Designing a nanobody against Psb28

A phenylalanine on a loop near the end of the target chain offers a binder an aromatic surface, close to the hydrophobic side chains of a strand and a helix. The target is Psb28, a photosystem II reaction center protein from Anthocerotibacteraceae. All structures and binding outcomes here are computed, and none has been measured.

Target: MVATIQFVAGINEEAKDIKIRGFRNSPRKTAIFSFETPRARNTANKIERMRLSDEEGSLDVTDVRAQFLNGEFAGVECVYEMLTEPEFERFMRFMERYAEANGLEFGRQ

Starting nanobody: QVQLQESGGGLVQAGGSLRLSCATSTHNVSDYDMAWFRQAPGKEREFVAVLSLIGGSTDYANSVKNRFTISRDNAKNTVYLQMNSLKPEDTAVYYCAAGGSILQLRRPDKYDNWGQGTQVTVSS

This is the structural model for those sequences.
């Protein structure tokens, strides 16, 4: 199965940015996904979760935040909390598959 | 917030070698994209090397390729920059950075966490 990010089933999304933050002496990680123009725009005010899917199954992220600049829609931000090393390792396997499937070359301009 | 401390800078003759270290006591370096940047007087901060979190690969600026090696020692929670065959044009303040963003890792604005820098001076 090809690794995908979706707000609406069947509509693939491409993140503008993905940030990872760790915590002092803790396995906890937070991944923050930013989308400027979600392809599910016709349902932007109904975007309630981000689904990460690959051959191992799906991970659902429900912390989804609409972003506004000067009163105008500026994108969507999704916050994925991972409390344990196995959760982070699962997320990293998804990210590696997603990068491969989408031709992303991390570390390049 | 990752607190990074560089060390190992100094004065070295052209053709010589130095090893820079970047350590933290606050977070695990293996959980981040870890990079080195440098800034010469009057110039913009420029990319030197990165050790990518996703895939564990390394990438280098063309000017340092085959002379510099980035590496990590997880037991010491430390990232290194081995600098060989140093040239006067390598003279700069070298900065360690730990990534916030995992995309476009050659850009300094993609890094949330920076050390204070360590001076490297290469004399002819």
């Amino acid at each position: 199965m090809v690794a995908t990010i979706q707000f609406v089933a069947g509509i693939n999304e491409e993140a503008k940015d993905i940030k990872i933050r760790g915590f002092r002496n803790s396995p906890r990680k937070t991944a923050i996904f930013s989308f400027e123009t979600p392809r599910a725009r016709n349902t932007a005010n109904k975007i309630e979760r981000m689904r990460l899917s690959d051959e191992e199954g799906s991970l659902d992220v429900t912390d989804v935040r609409a972003q506004f600049l000067n009163g105008e829609f500026a994108g969507v931000e999704c916050v994925y909390e991972m409390l344990t090393e196995p959760e982070f390792e699962r997320f990293m396997r998804f990210m590696e598959r997603y990068a491969e499937a989408n031709g992303l070359e991390f570390g390049r301009q | 917030q990752v607190q990074l401390q560089e060390s190992g800078g100094g004065l070295v003759q052209a053709g010589g070698s130095l090893r820079l270290s970047c350590a933290t006591s606050t977070h695990n370096v293996s959980d981040y994209d870890m990079a080195w940047f440098r800034q010469a007087p009057g110039k913009e901060r420029e990319f030197v090397a990165v050790l990518s979190l996703i895939g564990g690969s390394t990438d280098y600026a063309n000017s340092v390729k085959n002379r510099f090696t980035i590496s990590r020692d997880n037991a010491k929670n430390t990232v290194y920059l081995q600098m060989n065959s140093l040239k006067p044009e390598d003279t700069a303040v070298y900065y360690c950075a730990a990534g916030g963003s995992i995309l476009q890792l050659r850009r300094p604005d993609k890094y949330d966490n920076w050390g204070q820098g360590t001076q490297v001076t290469v004399s002819s």

Numbering runs sequentially along each chain, without an antibody scheme. The phenylalanine is target F106. In the starting model, the binder's CDR3 forms backbone hydrogen bonds with target strand residues I18 and I20 and packs against F106. CDR2 meets the helix at target M92 and M95, while CDR1 lies along target G22 to R24. Edits always name binder residues, and each mutant is built on and compared with the template, the best design so far.

1. G100K+I102T is flagged as sharply down in predicted affinity. In the template, CDR3 residues G100 and I102 bond to the target strand, and I102 packs against target I18, I20 and F106. The mutant has no reliable pose. Threonine offers less hydrophobic surface, and lysine adds charge near target K19 and R21, so either could be responsible.

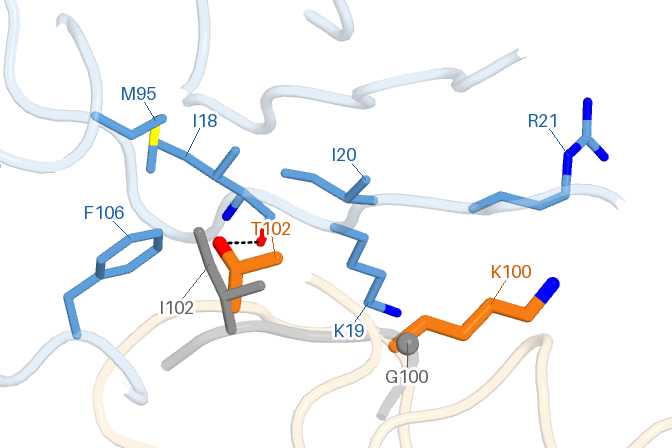
G100K+I102T near target I18, I20 and F106, with old side chains gray, new ones orange and target residues blue. The close-ups each come from a single predicted structure, whose polar contacts are dashed; the text counts only contacts that most of the models share.

2. The S101K mutation is predicted to compromise affinity severely. Binder S101 hydrogen-bonds to target D17. Lysine could in principle pair with that acid, but no dependable pose emerges, so the contacts offer no explanation.

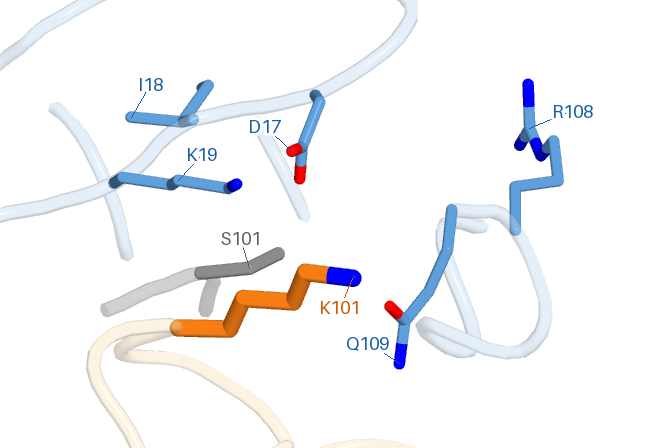
S101K near target D17 and K19.

3. Y32R is a predicted loss for binding. The CDR1 tyrosine hydrogen-bonds to the backbone of target G22, whereas arginine finds no stable partner. Neighboring CDR1 contacts with target F23, R24 and K29 also disappear. Positive charge may suit this basic stretch poorly.

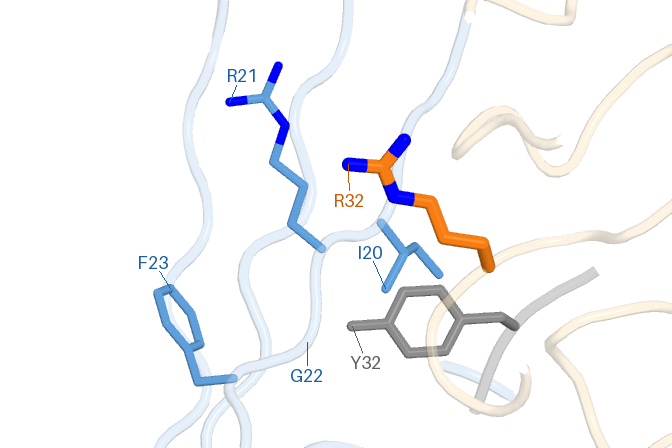
Y32R near target R21, G22 and F23.

4. G100L+L105P registers as flat in predicted affinity. Binder L100 keeps the backbone bond to target I20 and adds packing on K19, while proline trades contact with target G107 for E105. The pose shifts and several CDR1 contacts go. Gains and losses may cancel, and the template stays.

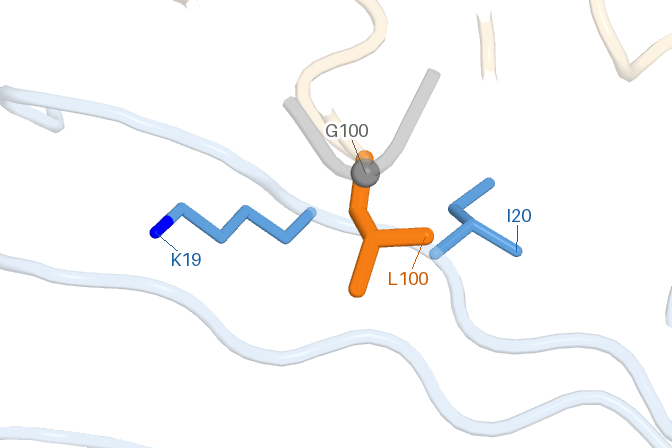
G100L beside target K19 and I20.

5. The Y32K mutation lowers predicted affinity. The tyrosine that bonded to target G22 is gone, and the complex cannot be placed with confidence. Both basic replacements fare worse, which suggests that this template needs the tyrosine, dislikes positive charge here, or both.

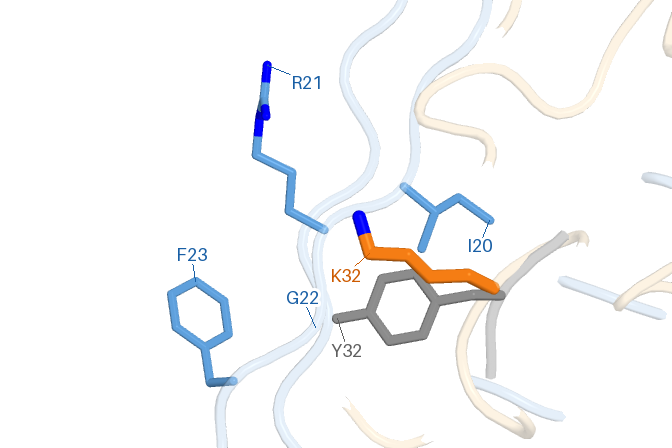
Y32K near target R21, G22 and F23.

6. G100Q is a large predicted gain for binding. Glutamine retains the backbone bond to target I20 and adds a hydrogen bond to R21, which glycine has no side chain to reach. The pose shifts, giving up several CDR1 contacts and bringing binder S52 and S57 against target G107. The benefit may come from both the new bond and the reseating. This mutant becomes the template.

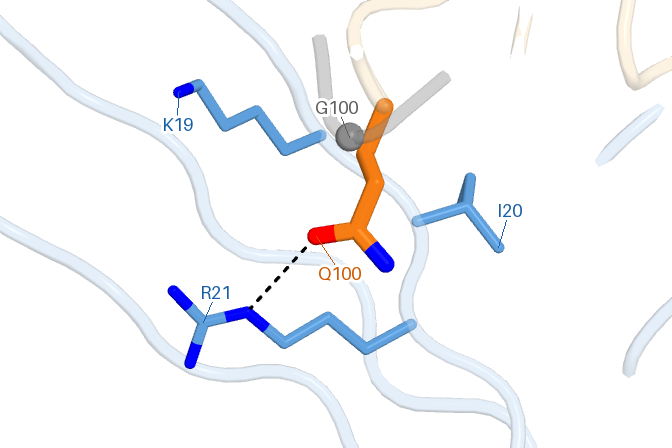
G100Q beside target K19, I20 and R21.

7. D33N+Q100L is flagged as up in predicted affinity. Leucine exchanges the bond to target R21 for packing on K19, whose long hydrocarbon stem suits a nonpolar neighbor. Binder Q104 also gains a bond to the backbone of target E105. Binder position 33 has no lasting target contact before or after, though removing its charge could matter indirectly. Credit cannot be divided, and both edits enter the template.

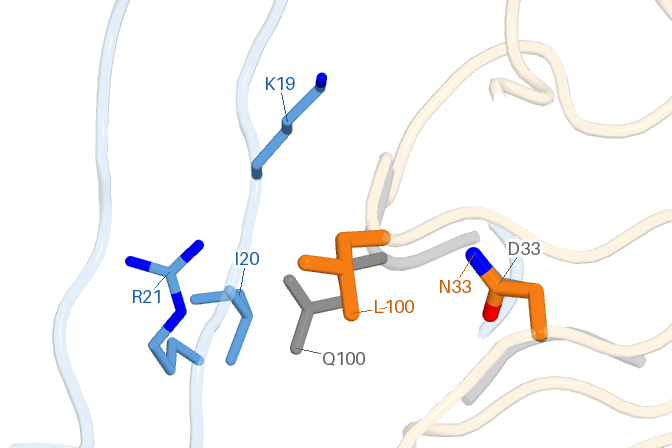
D33N+Q100L, with target K19, I20 and R21.

8. The L103D mutation is expected to weaken binding greatly. In the current template, binder L103 rests against target M95, Y98 and F106. With aspartate, no credible pose is found, probably because a short, charged side chain is costly to bury in that hydrophobic patch.

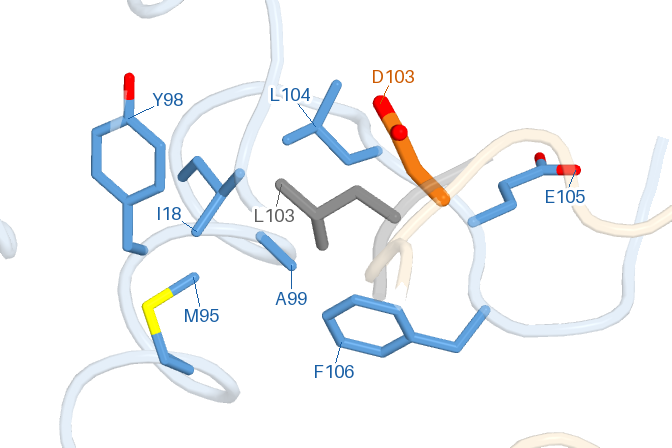
L103D near target M95, Y98 and F106.

9. S57Y+S101K is predicted to be binding-neutral. Binder Y57 replaces a hydrogen bond to target G107 with packing on G107 and R108. K101 now forms a salt bridge with target D17, although contacts elsewhere lapse, including binder L103 with target Y98. The contrast with mutant 2 may reflect the changed template or the accompanying tyrosine. Neither edit is kept.

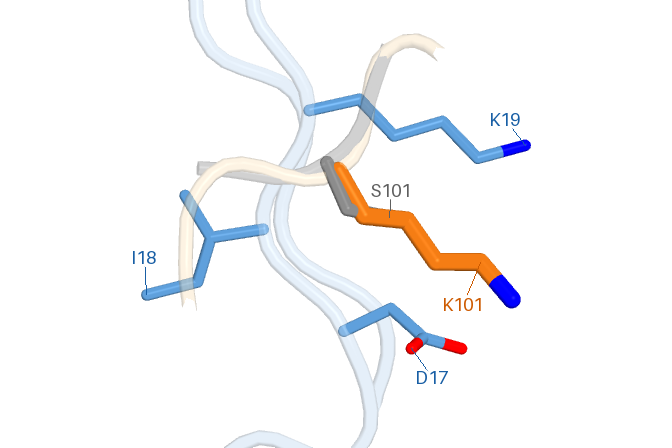
S101K beside target D17 and K19.

10. S57R+L103Y comes out down in predicted affinity. Arginine gives up the bond to target G107 for salt bridges with E96 and E105. Tyrosine leaves the patch that leucine occupied and lies along target A15 to I18. As the pose shifts, binder L100 loses target K19 and binder I102 loses target I20. The salt bridges apparently fail to repay the disrupted packing.

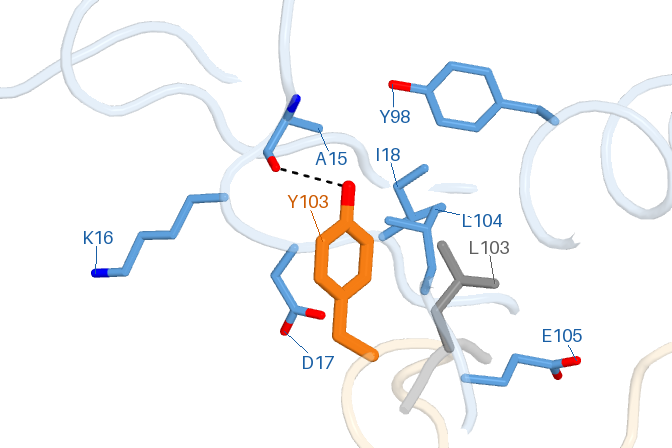
L103Y near target A15, K16, D17 and I18.

11. The L53E+S101Y combination severely compromises predicted affinity. Binder L53 packs on target I20, whereas glutamate only grazes K29. Tyrosine lies against target D17 and K19 without serine's hydrogen bond. A hydrophobic contact and a polar one are lost together, and either may matter.

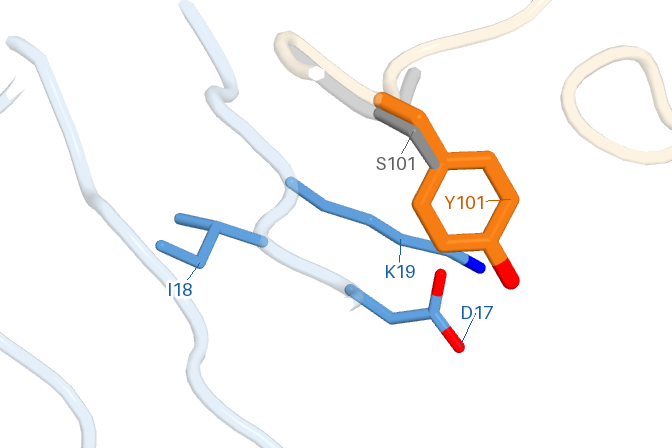
S101Y beside target D17 and K19.

12. R106N is a loss for modelled binding. Binder R106 packs against target E105 and forms a salt bridge with it. The shorter, neutral asparagine holds no contact, and the bond from binder Q104 to the same glutamate's backbone also goes. Arginine probably helps secure the target loop in this template.

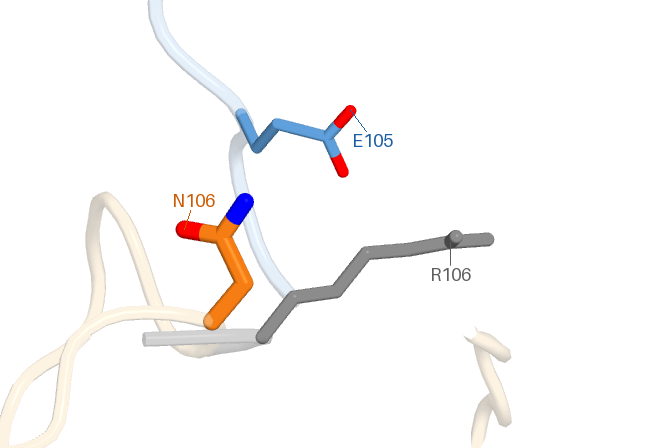
R106N near target E105.

13. I54R+L100I is flagged as far down in predicted affinity. Binder I54 packs on target I20, F88 and R108. Arginine keeps only F88 of these and reaches the acids E85 and E89. I100 preserves leucine's contacts and adds packing on target I20, yet binder L103 loses target Y98 and F106. Weakened hydrophobic packing is a plausible cause, though neither edit is isolated.

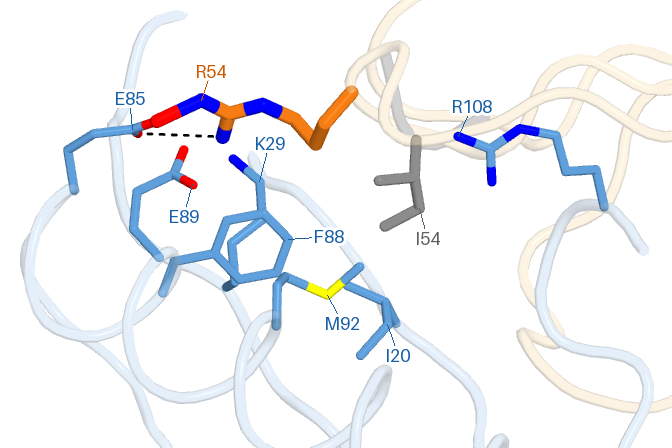
I54R near target E85, F88 and E89.

14. The S52N+R106D combination reduces predicted affinity. Asparagine loses serine's bond to the backbone of target G107, and binder S57 loses its bond there too. Aspartate touches target R108 but forfeits arginine's salt bridge with E105. Both changes plausibly loosen the hold on this loop.

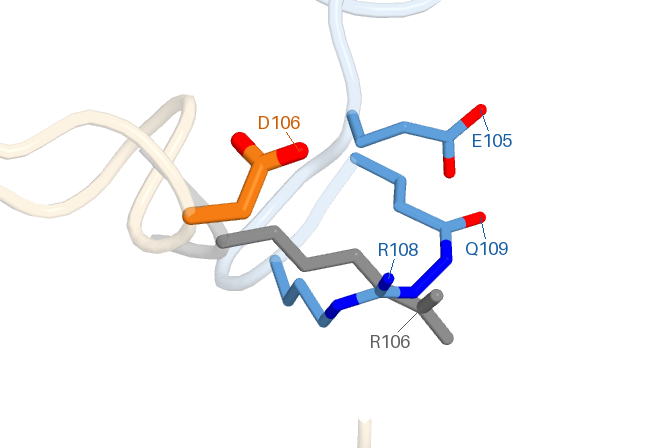
R106D near target E105 and R108.

15. I54W+R106T is a predicted gain for binding. Tryptophan keeps isoleucine's contacts with target I20, F88 and R108 and extends to K29 and M92, while binder I102 picks up target M92 and G107. Threonine only brushes target E105, so the salt bridge is lost. The broad ring may outweigh that loss, but the edits arrive together. Both join the template.

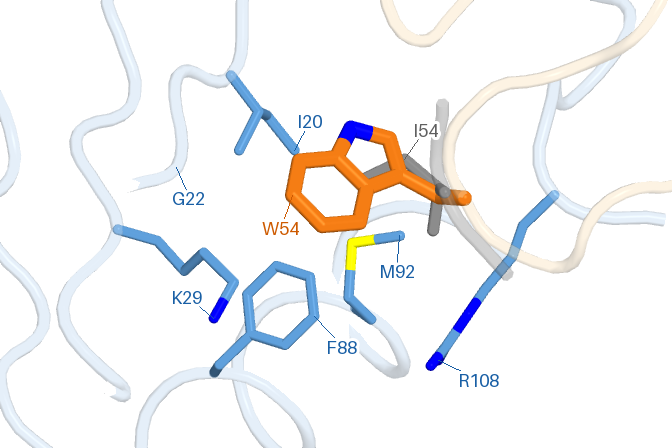
I54W among target I20, K29, F88, M92 and R108.

16. W54F is marked down in predicted affinity. Phenylalanine still meets target I20, K29 and F88, but misses M92 and R108. This single edit isolates binder position 54 and suggests that tryptophan's larger ring matters, beyond aromatic character alone.

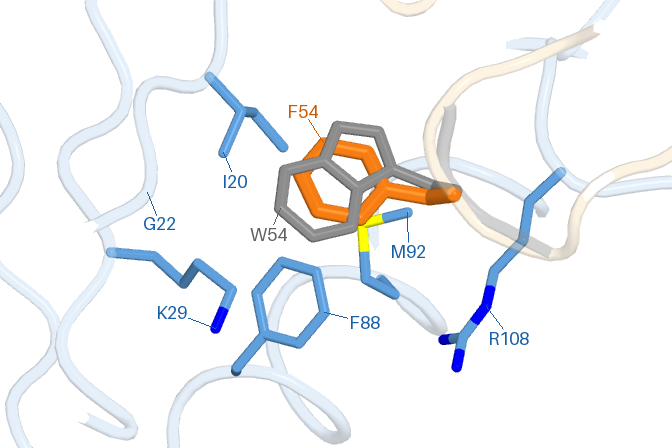
W54F among target I20, K29, F88, M92 and R108.

17. The L53E+L103F combination is predicted to compromise affinity. Binder L53 has only a marginal contact with target I20, and glutamate has no steady one. F103 keeps leucine's partners and adds target I18, A99 and L104, but binder W54 loses target K29 and M92. Extra packing at one position may disturb another, or the glutamate may be the liability.

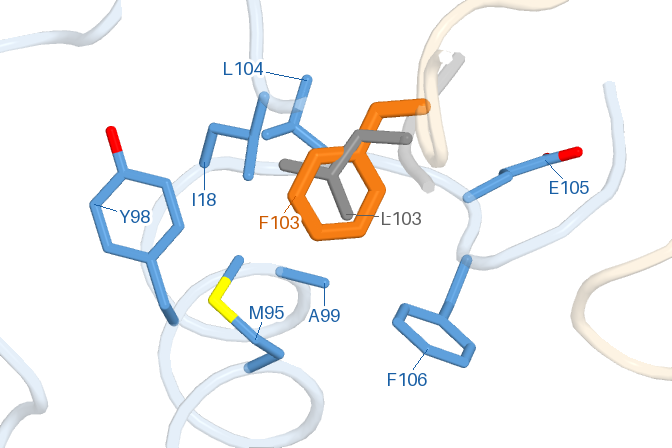
L103F among target I18, M95, Y98 and F106.

18. Q104F is a large loss for predicted binding. Like glutamine, phenylalanine packs on target L104 and keeps the backbone bond with E105, so its own contacts do not explain the drop. The effect may be indirect, since binder W54 loses target M92 and R108, and binder I102 moves from target M92 to M95.

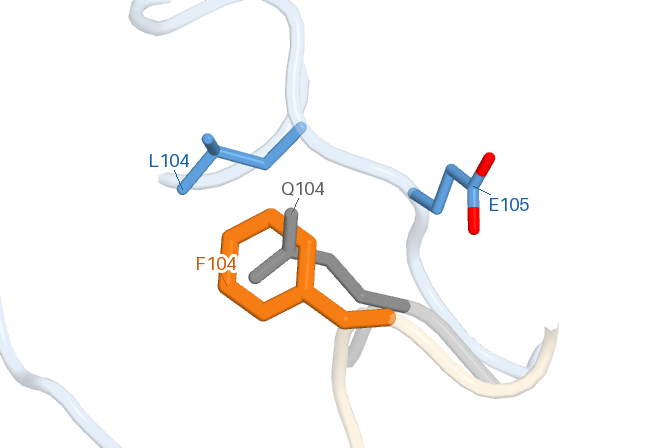
Q104F beside target L104 and E105.

The best design is mutant 15, which carries D33N+I54W+G100L+R106T relative to the start. Its interface is modelled with confidence, and its predicted binding is far better than that of the starting nanobody.

Final nanobody: QVQLQESGGGLVQAGGSLRLSCATSTHNVSDYNMAWFRQAPGKEREFVAVLSLWGGSTDYANSVKNRFTISRDNAKNTVYLQMNSLKPEDTAVYYCAAGLSILQLTRPDKYDNWGQGTQVTVSS

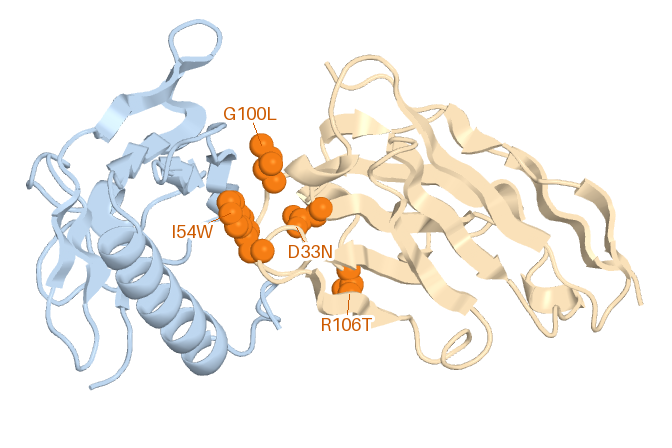
The final complex, with the target pale blue, the binder pale orange and side chains that differ from the start as orange spheres.

The predictions favor a CDR3 that bonds through its backbone to both the target strand, at I18 and I20, and the target loop, at E105 and G107. Binder position 100 does well with glutamine reaching target R21 or, alongside N33, leucine on K19. Binder I102 and L103 supply aliphatic side chains for the hydrophobic surface around target F106, and position 54 favors tryptophan spanning target I20, F88 and M92. Polar contacts border this core: binder S101 and K110 meet target D17, binder D112 meets target K19, and binder S52 meets target G107.

The predictions argue against aspartate at binder position 103, phenylalanine at 104, a smaller ring at 54 and, in the starting pose, basic residues at 32. Glutamate at 53 is suspect, though it appears only in paired edits. Above all, they disfavor designs that gain salt bridges at the edge while giving up hydrophobic packing at the center.